# Reading a Minibinder Against an ATP-Binding Protein, One Replacement at a Time

The target is an ATP-binding protein from Bacillales; the sequence shown may be one domain of it.

Target sequence: MFFLQMSGFPGSGKSTVSKYIAKLTGAVIIDHDVLKSALLKSLKVKGIESTIVGGLVYDAEWVLIDSYLEQEHSVILDSPCLYEGMVEKGIELSNKHGVKYKYIECYLNDMEEINRRLQTRKRMISQIEKVESEVGFKKWLNGSKRPSNNEYLIVDSSKPIEQYVEKMMDYMTK

Starting binder sequence: SEEIWREAELSSPAARDLRMFLDLAGNTLRIRVVDADGEVTETRLRRDPDAPPPFNITDFRLE

Modelled complex:
């Protein structure tokens, strides 16, 4: 059993990797956008600020992760790992349930390819329709918080998944 | 009634006057937020029981 933290820039292939691993392992996927949309819709009418709601979404996700791990499901958190607190909490829950902590980052250092992928998608990535600044792009690429004391995997998502799936699944089974 | 509500630990100091509880029962997820006045807001999501594996929160929809 495992808990898997995903990371990567929007359009970097996190959801594709998450779905592939879940299909092979039976893991539950927790996607940040569904809970966020639901809680924003429900709580905004009560005057709770959207910044507070954003924190509540993460707090809810940790309860769900804890619950599914307790029920002996492996869990994939399909959300970019942008805060050290996410690394700490993920490791804490993994240790609590005696499961392996895994981290996969989808890396794509090709601004033109990311823009192509964003243009062919529905507006699921918030207000980003195009990345226009190379400086801003490089800043976002370096936003992931990687575990400092745990093994992690970075995949080159410019390649078809078939080119790295064997290495990825070897990492997942260790 | 044998509902199993789990209280979330809230990470933000700005949420100090709120409490949040989750109940996950099969294909139904309920989230209750209790504000400083004691008013409860419930968010209900339901997964289609016929949705194919893998289980994914994106299969849940607001009721």
């Amino acid at each position: 059993m495992f808990f898997l933290q995903m990371s990567g820039f929007p359009g970097s292939g996190k959801s594709t990797v998450s779905k592939y691993i879940a299909k092979l392992t039976g893991a539950v996927i927790i996607d940040h956008d569904v809970l966020k949309s639901a809680l924003l819709k429900s709580l905004k009418v009560k005057g709770i600020e959207s910044t507070i709601v954003g924190g509540l979404v993460y707090d809810a996700e940790w309860v769900l992760i804890d619950s599914y791990l307790e029920q002996e499901h492996s869990v994939i958190l399909d959300s970019p790992c942008l805060y050290e607190g996410m690394v700490e909490k993920g490791i804490e829950l993994s240790n609590k349930h005696g499961v392996k902590y895994k981290y996969i980052e989808c890396y794509l250092n090709d601004m033109e390819e990311i823009n192509r992928r964003l243009q062919t998608r529905k507006r699921m990535i918030s207000q980003i329709e195009k990345v226009e600044s190379e400086v801003g792009f490089k800043k976002w690429l370096n936003g992931s918080k990687r575990p400092s004391n745990n093994e992690y995997l970075i995949v080159d998502s410019s390649k078809p998944i078939e080119q790295y799936v064997e290495k990825m699944m070897d990492y997942m089974t260790k | 009634s044998e509902e199993i509500w789990r209280e979330a630990e809230l990470s933000s100091p700005a949420a100090r006057d709120l409490r949040m509880f989750l109940d996950l029962a099969g294909n139904t997820l309920r989230i209750r937020v209790v504000d400083a006045d004691g008013e409860v807001t419930e968010t209900r999501l339901r997964r289609d029981p016929d949705a194919p594996p893998p289980f994914n929160i994106t299969d849940f929809r607001l009721e």

Every structure and every binding outcome below is a computer prediction, not a laboratory measurement.

## 1. R6L + L10F + M20F

Q: The starting design is the current lead. In its loops, binder Arg6 packs against target Val63 and Ser67 and forms a salt bridge with target Glu70, while Leu10 touches target Leu56 and Asp59. On strand 1, Met20 meets target Leu56, Asp59 and Ala60. I'm deciding whether to order the design with R6L + L10F + M20F. Is it predicted to bind better or worse than the current lead?

A: Much worse; predicted binding drops sharply, and the lead stays as it was. The modelled pose shifts. Leu6 still packs on target Val63 and Ser67 and adds Leu64, but the salt bridge is gone. Phe10 gains target Leu43, and Phe20 loses Leu56. A likely contributor is that uncharged leucine cannot pair with Glu70, though the three replacements cannot be separated.

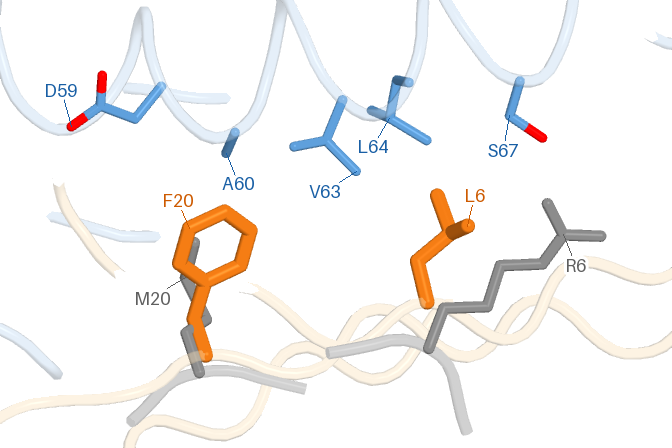
Close-up of R6L + M20F, the old binder laid onto the new pose, with old side chains gray, new ones orange and target Asp59, Ala60, Val63, Leu64 and Ser67 blue. Throughout, dashed lines are the polar contacts of just the one model drawn; the discussion ignores those that don't recur across predictions.

## 2. L45F + P54T + N56D

Q: Leu45, on the binder's strand 3, packs on target Ala38. In the loop that follows, Pro54 touches target Ala22 and Asn56 touches target Ile29. What is L45F + P54T + N56D predicted to do to the interaction?

A: Nothing notable; the interaction is expected to hold, and the lead is unchanged. Phe45 still packs on target Ala38 and Thr54 on Ala22, while Asp56 has only a marginal contact with Ile29. Phenylalanine is nonpolar like leucine, which may be why position 45 keeps its contact.

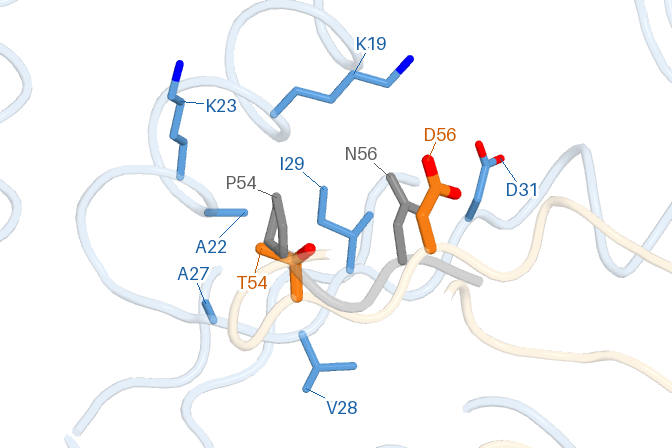
Close-up of P54T + N56D, with target Lys19, Ala22, Lys23, Ala27, Val28, Ile29 and Asp31.

## 3. A15M + L22M + L62Q

Q: Binder Ala15, in a loop, only grazes target Ile52 and Leu56. Leu22, on strand 1, packs on target Ala60, Val63 and Leu64. Leu62, near the binder's end, packs on target Ala38 and Lys41. Tell me plainly: is A15M + L22M + L62Q predicted to help or harm binding?

A: Neither, really; the prediction is about level, and the lead stays. Met15 now packs on target Gly55 and Leu56, and Met22 keeps all three of its predecessor's contacts. Gln62 also keeps both of its contacts and adds a hydrogen bond to the backbone of target Ala38. Methionine is nonpolar and close to leucine in size, which plausibly suits position 22.

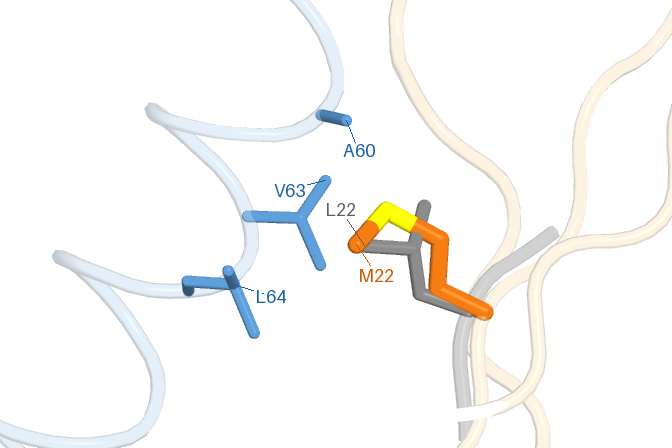
Close-up of L22M, with target Ala60, Val63 and Leu64.

## 4. F60Y

Q: Binder Phe60 sits in the loop near the end of the chain and makes only slight contact with target Val34. Is the F60Y design predicted to bind less or more avidly than the current lead?

A: About equally avidly, by prediction, so the lead is kept. Tyr60 makes only slight contact with target Val34 and Tyr68. Both side chains are aromatic and similar in size, and neither engages the target much, so a small effect is unsurprising.

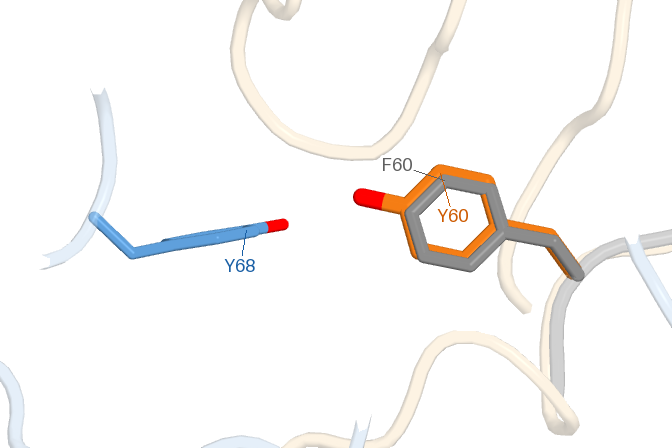
Close-up of F60Y, with target Tyr68.

## 5. L10Y + L18F + L22R

Q: Loop residue Leu10 packs on target Leu56 and Asp59, and its loop neighbor Leu18 lightly meets target Ile52 and Leu56. On strand 1, Leu22 covers target Ala60, Val63 and Leu64. True or false: compared with the current lead, L10Y + L18F + L22R is predicted to change binding very little.

A: False; predicted binding deteriorates badly, and the lead stands. The model cannot place this design on the target with confidence, so there are no new contacts to interpret. One plausible problem is Arg22, which would bring a positive charge to a largely nonpolar patch, but the other two replacements may share the blame.

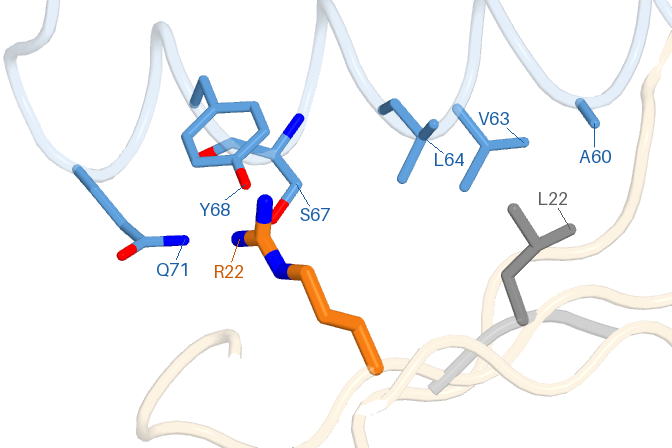
Close-up of L22R, the variant laid onto the earlier design's pose, with target Ala60, Val63, Leu64, Ser67, Tyr68 and Gln71.

## 6. A14L

Q: Binder Ala14, in a loop, packs on target Ile52. I'm weighing up the A14L design. Is it predicted to bind better or worse than the current lead?

A: Neither; it comes out about the same, and the lead does not change. Leu14 packs on target Ile52, just as alanine does. Leucine is larger, but it gains no further contact in the model, which may explain the flat result.

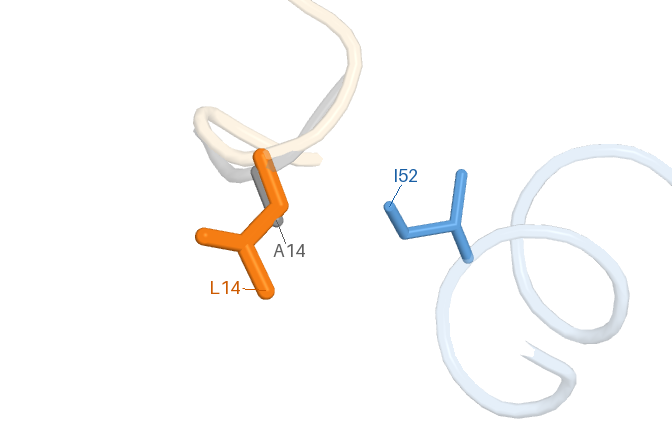
Close-up of A14L, with target Ile52.

## 7. L22I + L24N + F55P

Q: On strand 1, Leu22 packs on target Ala60, Val63 and Leu64, and Leu24 packs on target Tyr68. In a loop, Phe55 brushes target Ala27, Val28 and Ile29. What is L22I + L24N + F55P predicted to do to the interaction?

A: Very little; it is predicted to hold at about the same strength, and none of the three is carried forward. Ile22 keeps only target Leu64, and Asn24 has no lasting contact. Pro55 packs on target Tyr68 and forms a hydrogen bond to it through its own backbone. Gains and losses may be offsetting each other, but this design cannot show which replacement does what.

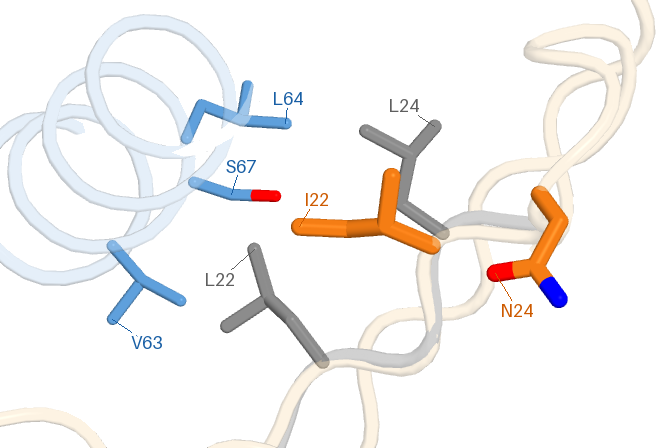
Close-up of L22I + L24N, the old binder laid onto the new pose, with target Val63, Leu64 and Ser67.

## 8. T43V

Q: Binder Thr43, on strand 3, packs on target Ala38, Leu39 and Ser42 and hydrogen-bonds to Ser42. Put plainly, is T43V expected to help or harm binding?

A: Neither, to any notable degree; the prediction is about even, and threonine stays in the lead. Val43 still packs on target Leu39 and Ser42 but loses Ala38 and the hydrogen bond. Valine is similar in size to threonine yet cannot make that bond with its side chain, so the bond seems to add little here.

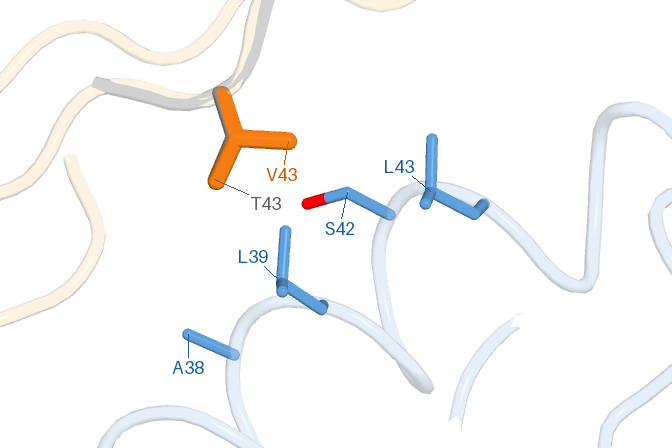
Close-up of T43V, with target Ala38, Leu39, Ser42 and Leu43.

## 9. F55P

Q: Loop residue Phe55 brushes target Ala27, Val28 and Ile29 without settling on any of them. Here its replacement is tried alone. Is the F55P design predicted to bind less or more avidly than the current lead?

A: More avidly, by prediction, so F55P is carried forward in a new lead. Pro55 packs on target Val28 and Tyr68, and its backbone hydrogen-bonds to Tyr68. Neighboring Ile57 also gains target Leu35 and Tyr68. The likely reason is that a small nonpolar residue fits beside Val28 and the aromatic Tyr68 better than bulky phenylalanine.

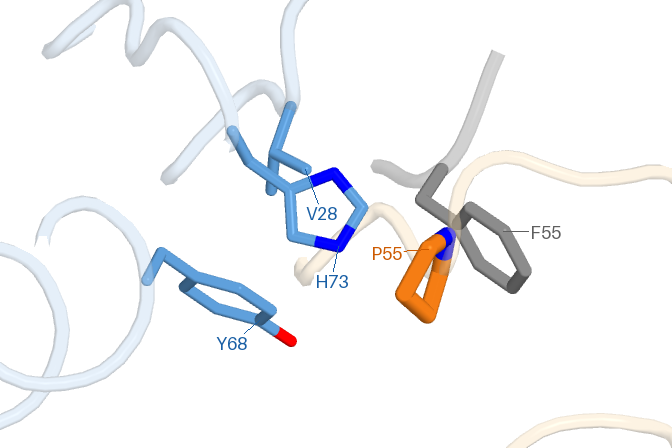
Close-up of F55P, with target Val28, Tyr68 and His73.

## 10. L24Q

Q: In the new lead, Leu24 on strand 1 packs on target Leu64 and Tyr68. True or false: L24Q is predicted to change binding very little.

A: False; predicted binding falls a long way, and the lead keeps leucine. Gln24 holds no lasting contact with the target. Nearby, Leu10 and Met20 both lose target Leu56. With only one replacement made, the drop belongs to it, probably because polar glutamine is a poor substitute for leucine beside nonpolar Leu64.

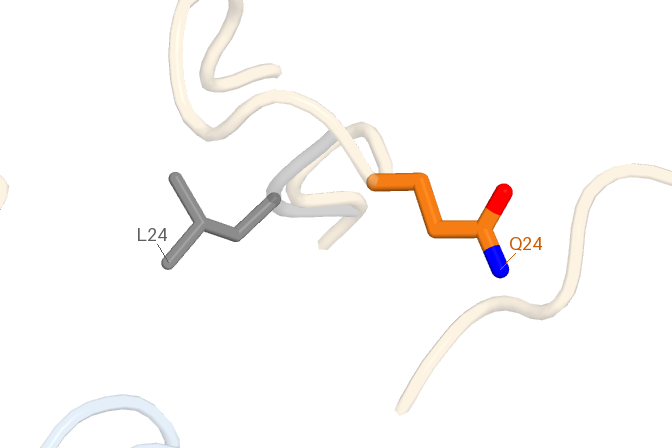
Close-up of L24Q, the old binder laid onto the new pose, where no target residue is close enough to be drawn.

## 11. L45Q + P55S + L62V

Q: Leu45, on strand 3, packs on target Ala38. Pro55 packs on target Val28 and Tyr68, with a backbone hydrogen bond to Tyr68. Leu62 packs on target Ala38 and Lys41. If I ordered L45Q + P55S + L62V, would it be predicted to bind better or worse than the current lead?

A: Far worse, according to the model, so the lead remains. The pose shifts. Gln45 keeps target Ala38, but Ser55 and Val62 have no steady contact. Binder Asn56 and Ile57 also lose their hydrogen bonds with target Ile29. Serine and valine are smaller than leucine and offer less surface than the residues they replace, which may matter, but the three effects are entangled.

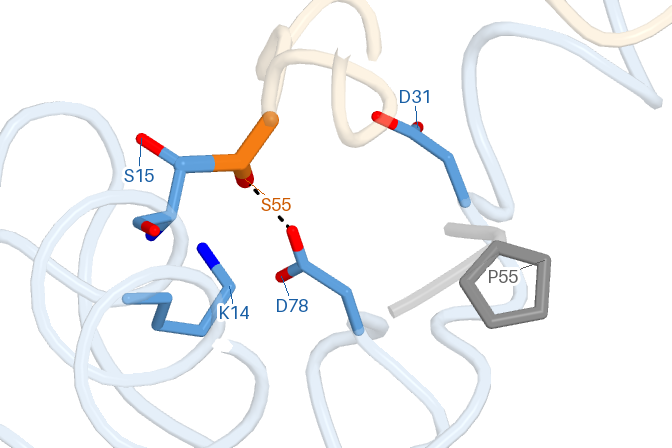
Close-up of P55S, the old binder laid onto the new pose, with target Lys14, Ser15, Asp31 and Asp78.

## 12. R6Y + L10N + L22W

Q: Loop residue Arg6 packs on target Val63 and Ser67 and pairs with Glu70. Leu10, also in a loop, packs on target Leu56 and Asp59, and strand 1's Leu22 on target Ala60, Val63 and Leu64. What is R6Y + L10N + L22W predicted to do to the interaction?

A: It is predicted to loosen it severely, and the lead is untouched. No trustworthy placement emerges, so the new contacts cannot be read. Tyr6 lacks the positive charge that pairs with Glu70, a plausible part of the loss, but no single replacement can be held responsible.

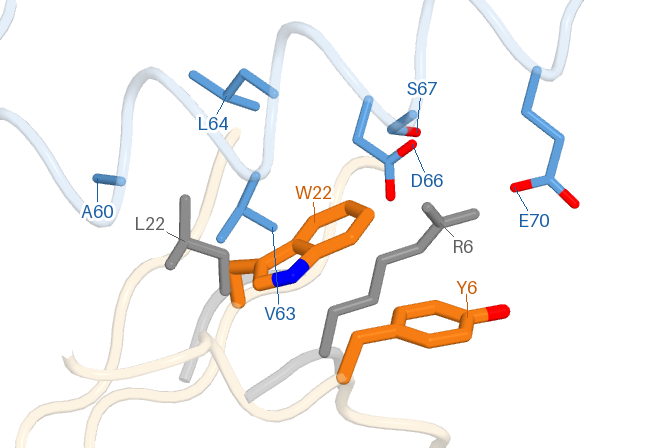
Close-up of L22W + R6Y, with target Ala60, Val63, Leu64, Asp66, Ser67 and Glu70.

## 13. L29Y

Q: Binder Leu29, on strand 2, packs on target Leu64. Tell me straight: is L29Y predicted to help or harm binding?

A: Neither; predicted binding is about the same, and leucine stays. Tyr29 still packs on target Leu64 and adds a hydrogen bond to target Tyr68. Meanwhile binder Leu22 and Ile57 lose Leu64, and Leu24 loses Tyr68. Tyrosine's polar group makes the new bond possible, and the losses nearby may cancel it.

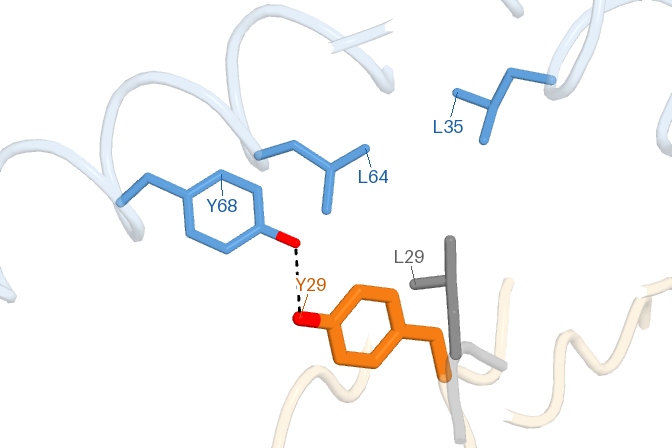
Close-up of L29Y, with target Leu35, Leu64 and Tyr68.

## 14. L22I + I57L + T58S

Q: Leu22, on strand 1, packs on target Ala60, Val63 and Leu64. In the loop, Ile57 shares a backbone-to-backbone hydrogen bond with target Ile29 and packs on Ile30, Leu35, Leu64 and Tyr68; next to it, Thr58 packs on target Asp31. Is L22I + I57L + T58S predicted to bind less or more avidly than the current lead?

A: More avidly, by prediction, and all three replacements are carried forward with F55P. Ile22 keeps target Ala60 and Val63. Leu57 keeps the bond to Ile29, gains Val34 and loses Tyr68. Ser58 hardly meets the target, and Leu45 gains Leu35. Leucine stays nonpolar among nonpolar neighbors, but the contacts do not clearly explain the gain or assign it to one replacement.

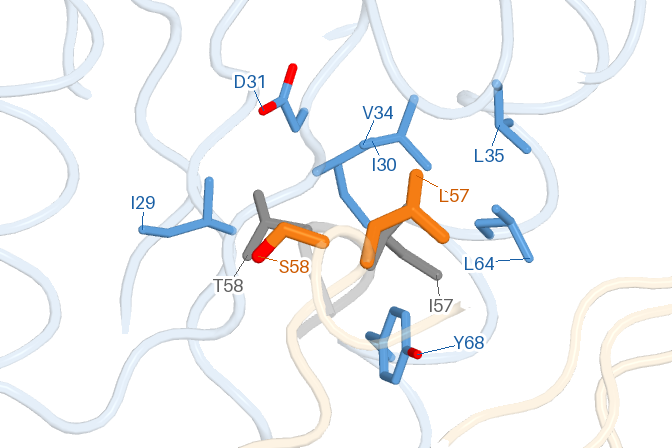
Close-up of I57L + T58S, with target Ile29, Ile30, Asp31, Val34, Leu35, Leu64 and Tyr68.

## 15. A14R + L24F + L45V

Q: In the updated lead, loop residue Ala14 packs on target Ile52, strand 1's Leu24 on target Leu64 and Tyr68, and strand 3's Leu45 on target Leu35 and Ala38. True or false: A14R + L24F + L45V is predicted to make very little difference.

A: False; predicted binding deteriorates, and the lead is kept. Arg14 gains a salt bridge with target Glu49 and a hydrogen bond to Thr51, and Phe24 keeps both old contacts. Val45, however, barely reaches target Val34 and Ala38. Elsewhere, binder Glu9 loses its salt bridge with target Lys89, and Pro55 its backbone bond to Tyr68. Valine's smaller size may weaken position 45, though the cause remains shared.

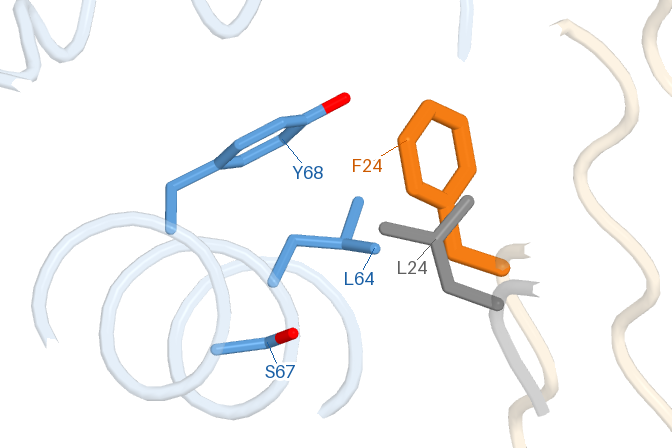
Close-up of L24F, with target Leu64, Ser67 and Tyr68.

## 16. A8R + I22E + F60V

Q: Loop residue Ala8 packs on target Asp59, strand 1's Ile22 on target Ala60 and Val63, and Phe60, in the end loop, only grazes target Val34 and Tyr68. Suppose I order A8R + I22E + F60V. Is it predicted to be better or worse than the current lead?

A: Much worse, by prediction; the lead does not move. The model finds no reliable way to dock this design, leaving no contacts to compare. Glu22 would put a negative charge beside nonpolar Ala60 and Val63, a plausible fault, but the other replacements could contribute.

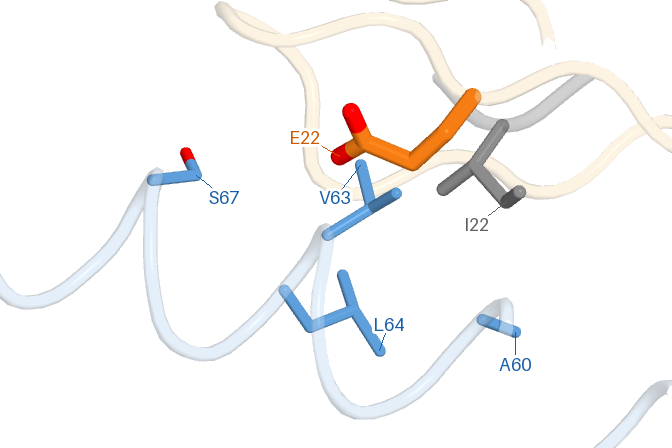
Close-up of I22E, with target Ala60, Val63, Leu64 and Ser67.

## 17. S58H + F60Y + L62Q

Q: Three residues near the binder's end change together. Ser58 barely meets target Val34, Phe60 grazes target Val34 and Tyr68, and Leu62 packs on target Ala38 and Lys41. What is S58H + F60Y + L62Q predicted to do to the interaction?

A: Nothing notable; it is expected to hold about as well as before, and the lead stays. His58 packs on target Ile29, and Tyr60 still only grazes its neighbors. Gln62 hydrogen-bonds to target Ser42 and to the backbone of Ala38, but loses Lys41. Pro55 loses its backbone bond to Tyr68. Glutamine's polar side chain may repay the leucine contact it gives up.

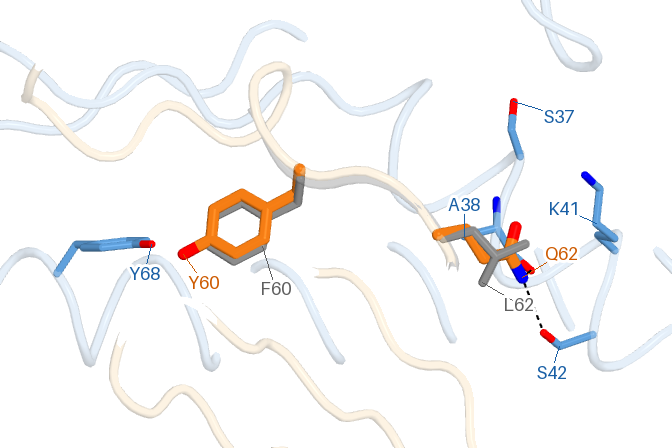
Close-up of L62Q + F60Y, with target Ser37, Ala38, Lys41, Ser42 and Tyr68.

## The best design

The overall best is the lead from Design 14, which carries L22I + F55P + I57L + T58S and is predicted to bind better than the starting design.

Final binder sequence: SEEIWREAELSSPAARDLRMFIDLAGNTLRIRVVDADGEVTETRLRRDPDAPPPPNLSDFRLE

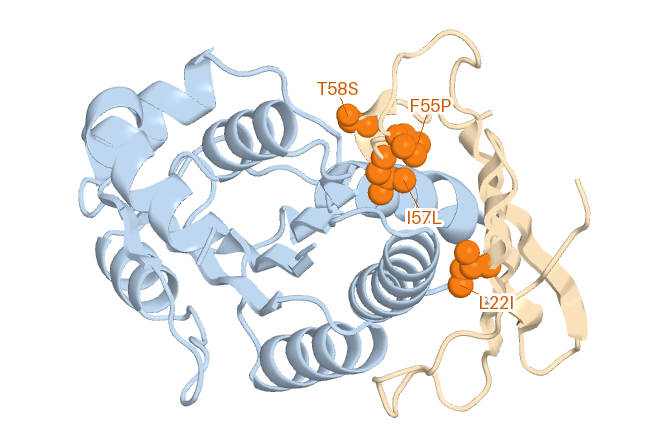
The whole final complex, target pale blue and binder pale orange, with the side chains that differ from the start as orange spheres.

## What this target wants from a binder

The predictions favor a nonpolar face on strand 1. Position 24 gives the clearest lesson: glutamine alone costs a great deal, so leucine should stay. Position 22 seems to accept leucine, isoleucine or methionine; designs with arginine, glutamate or tryptophan there all fail, though always with other changes present.

In the loop near the binder's end, proline at position 55 is the one gain pinned to a single replacement. It sits beside target Val28 and Tyr68. At position 57, a nonpolar residue with a backbone bond to target Ile29 looks valuable, and leucine belongs to a favorable combination.

Arg6, facing target Glu70, and Leu10, beside Leu56 and Asp59, are best left alone. Every design that changes them is predicted to do far worse, although neither is tested by itself. Position 45 appears to want a large nonpolar side chain: phenylalanine is tolerated, while valine and glutamine appear only in losing combinations. Position 62 accepts leucine or glutamine, while valine loses its contact in a design that fails.

Some positions are forgiving. Leucine at 14, tyrosine at 29, valine at 43 and tyrosine at 60 each leave predicted binding about level when tried alone. Above all, the predictions advise against placing charge at position 22 or polar side chains at 24, and against assuming that an extra hydrogen bond or salt bridge will pay for contacts lost elsewhere.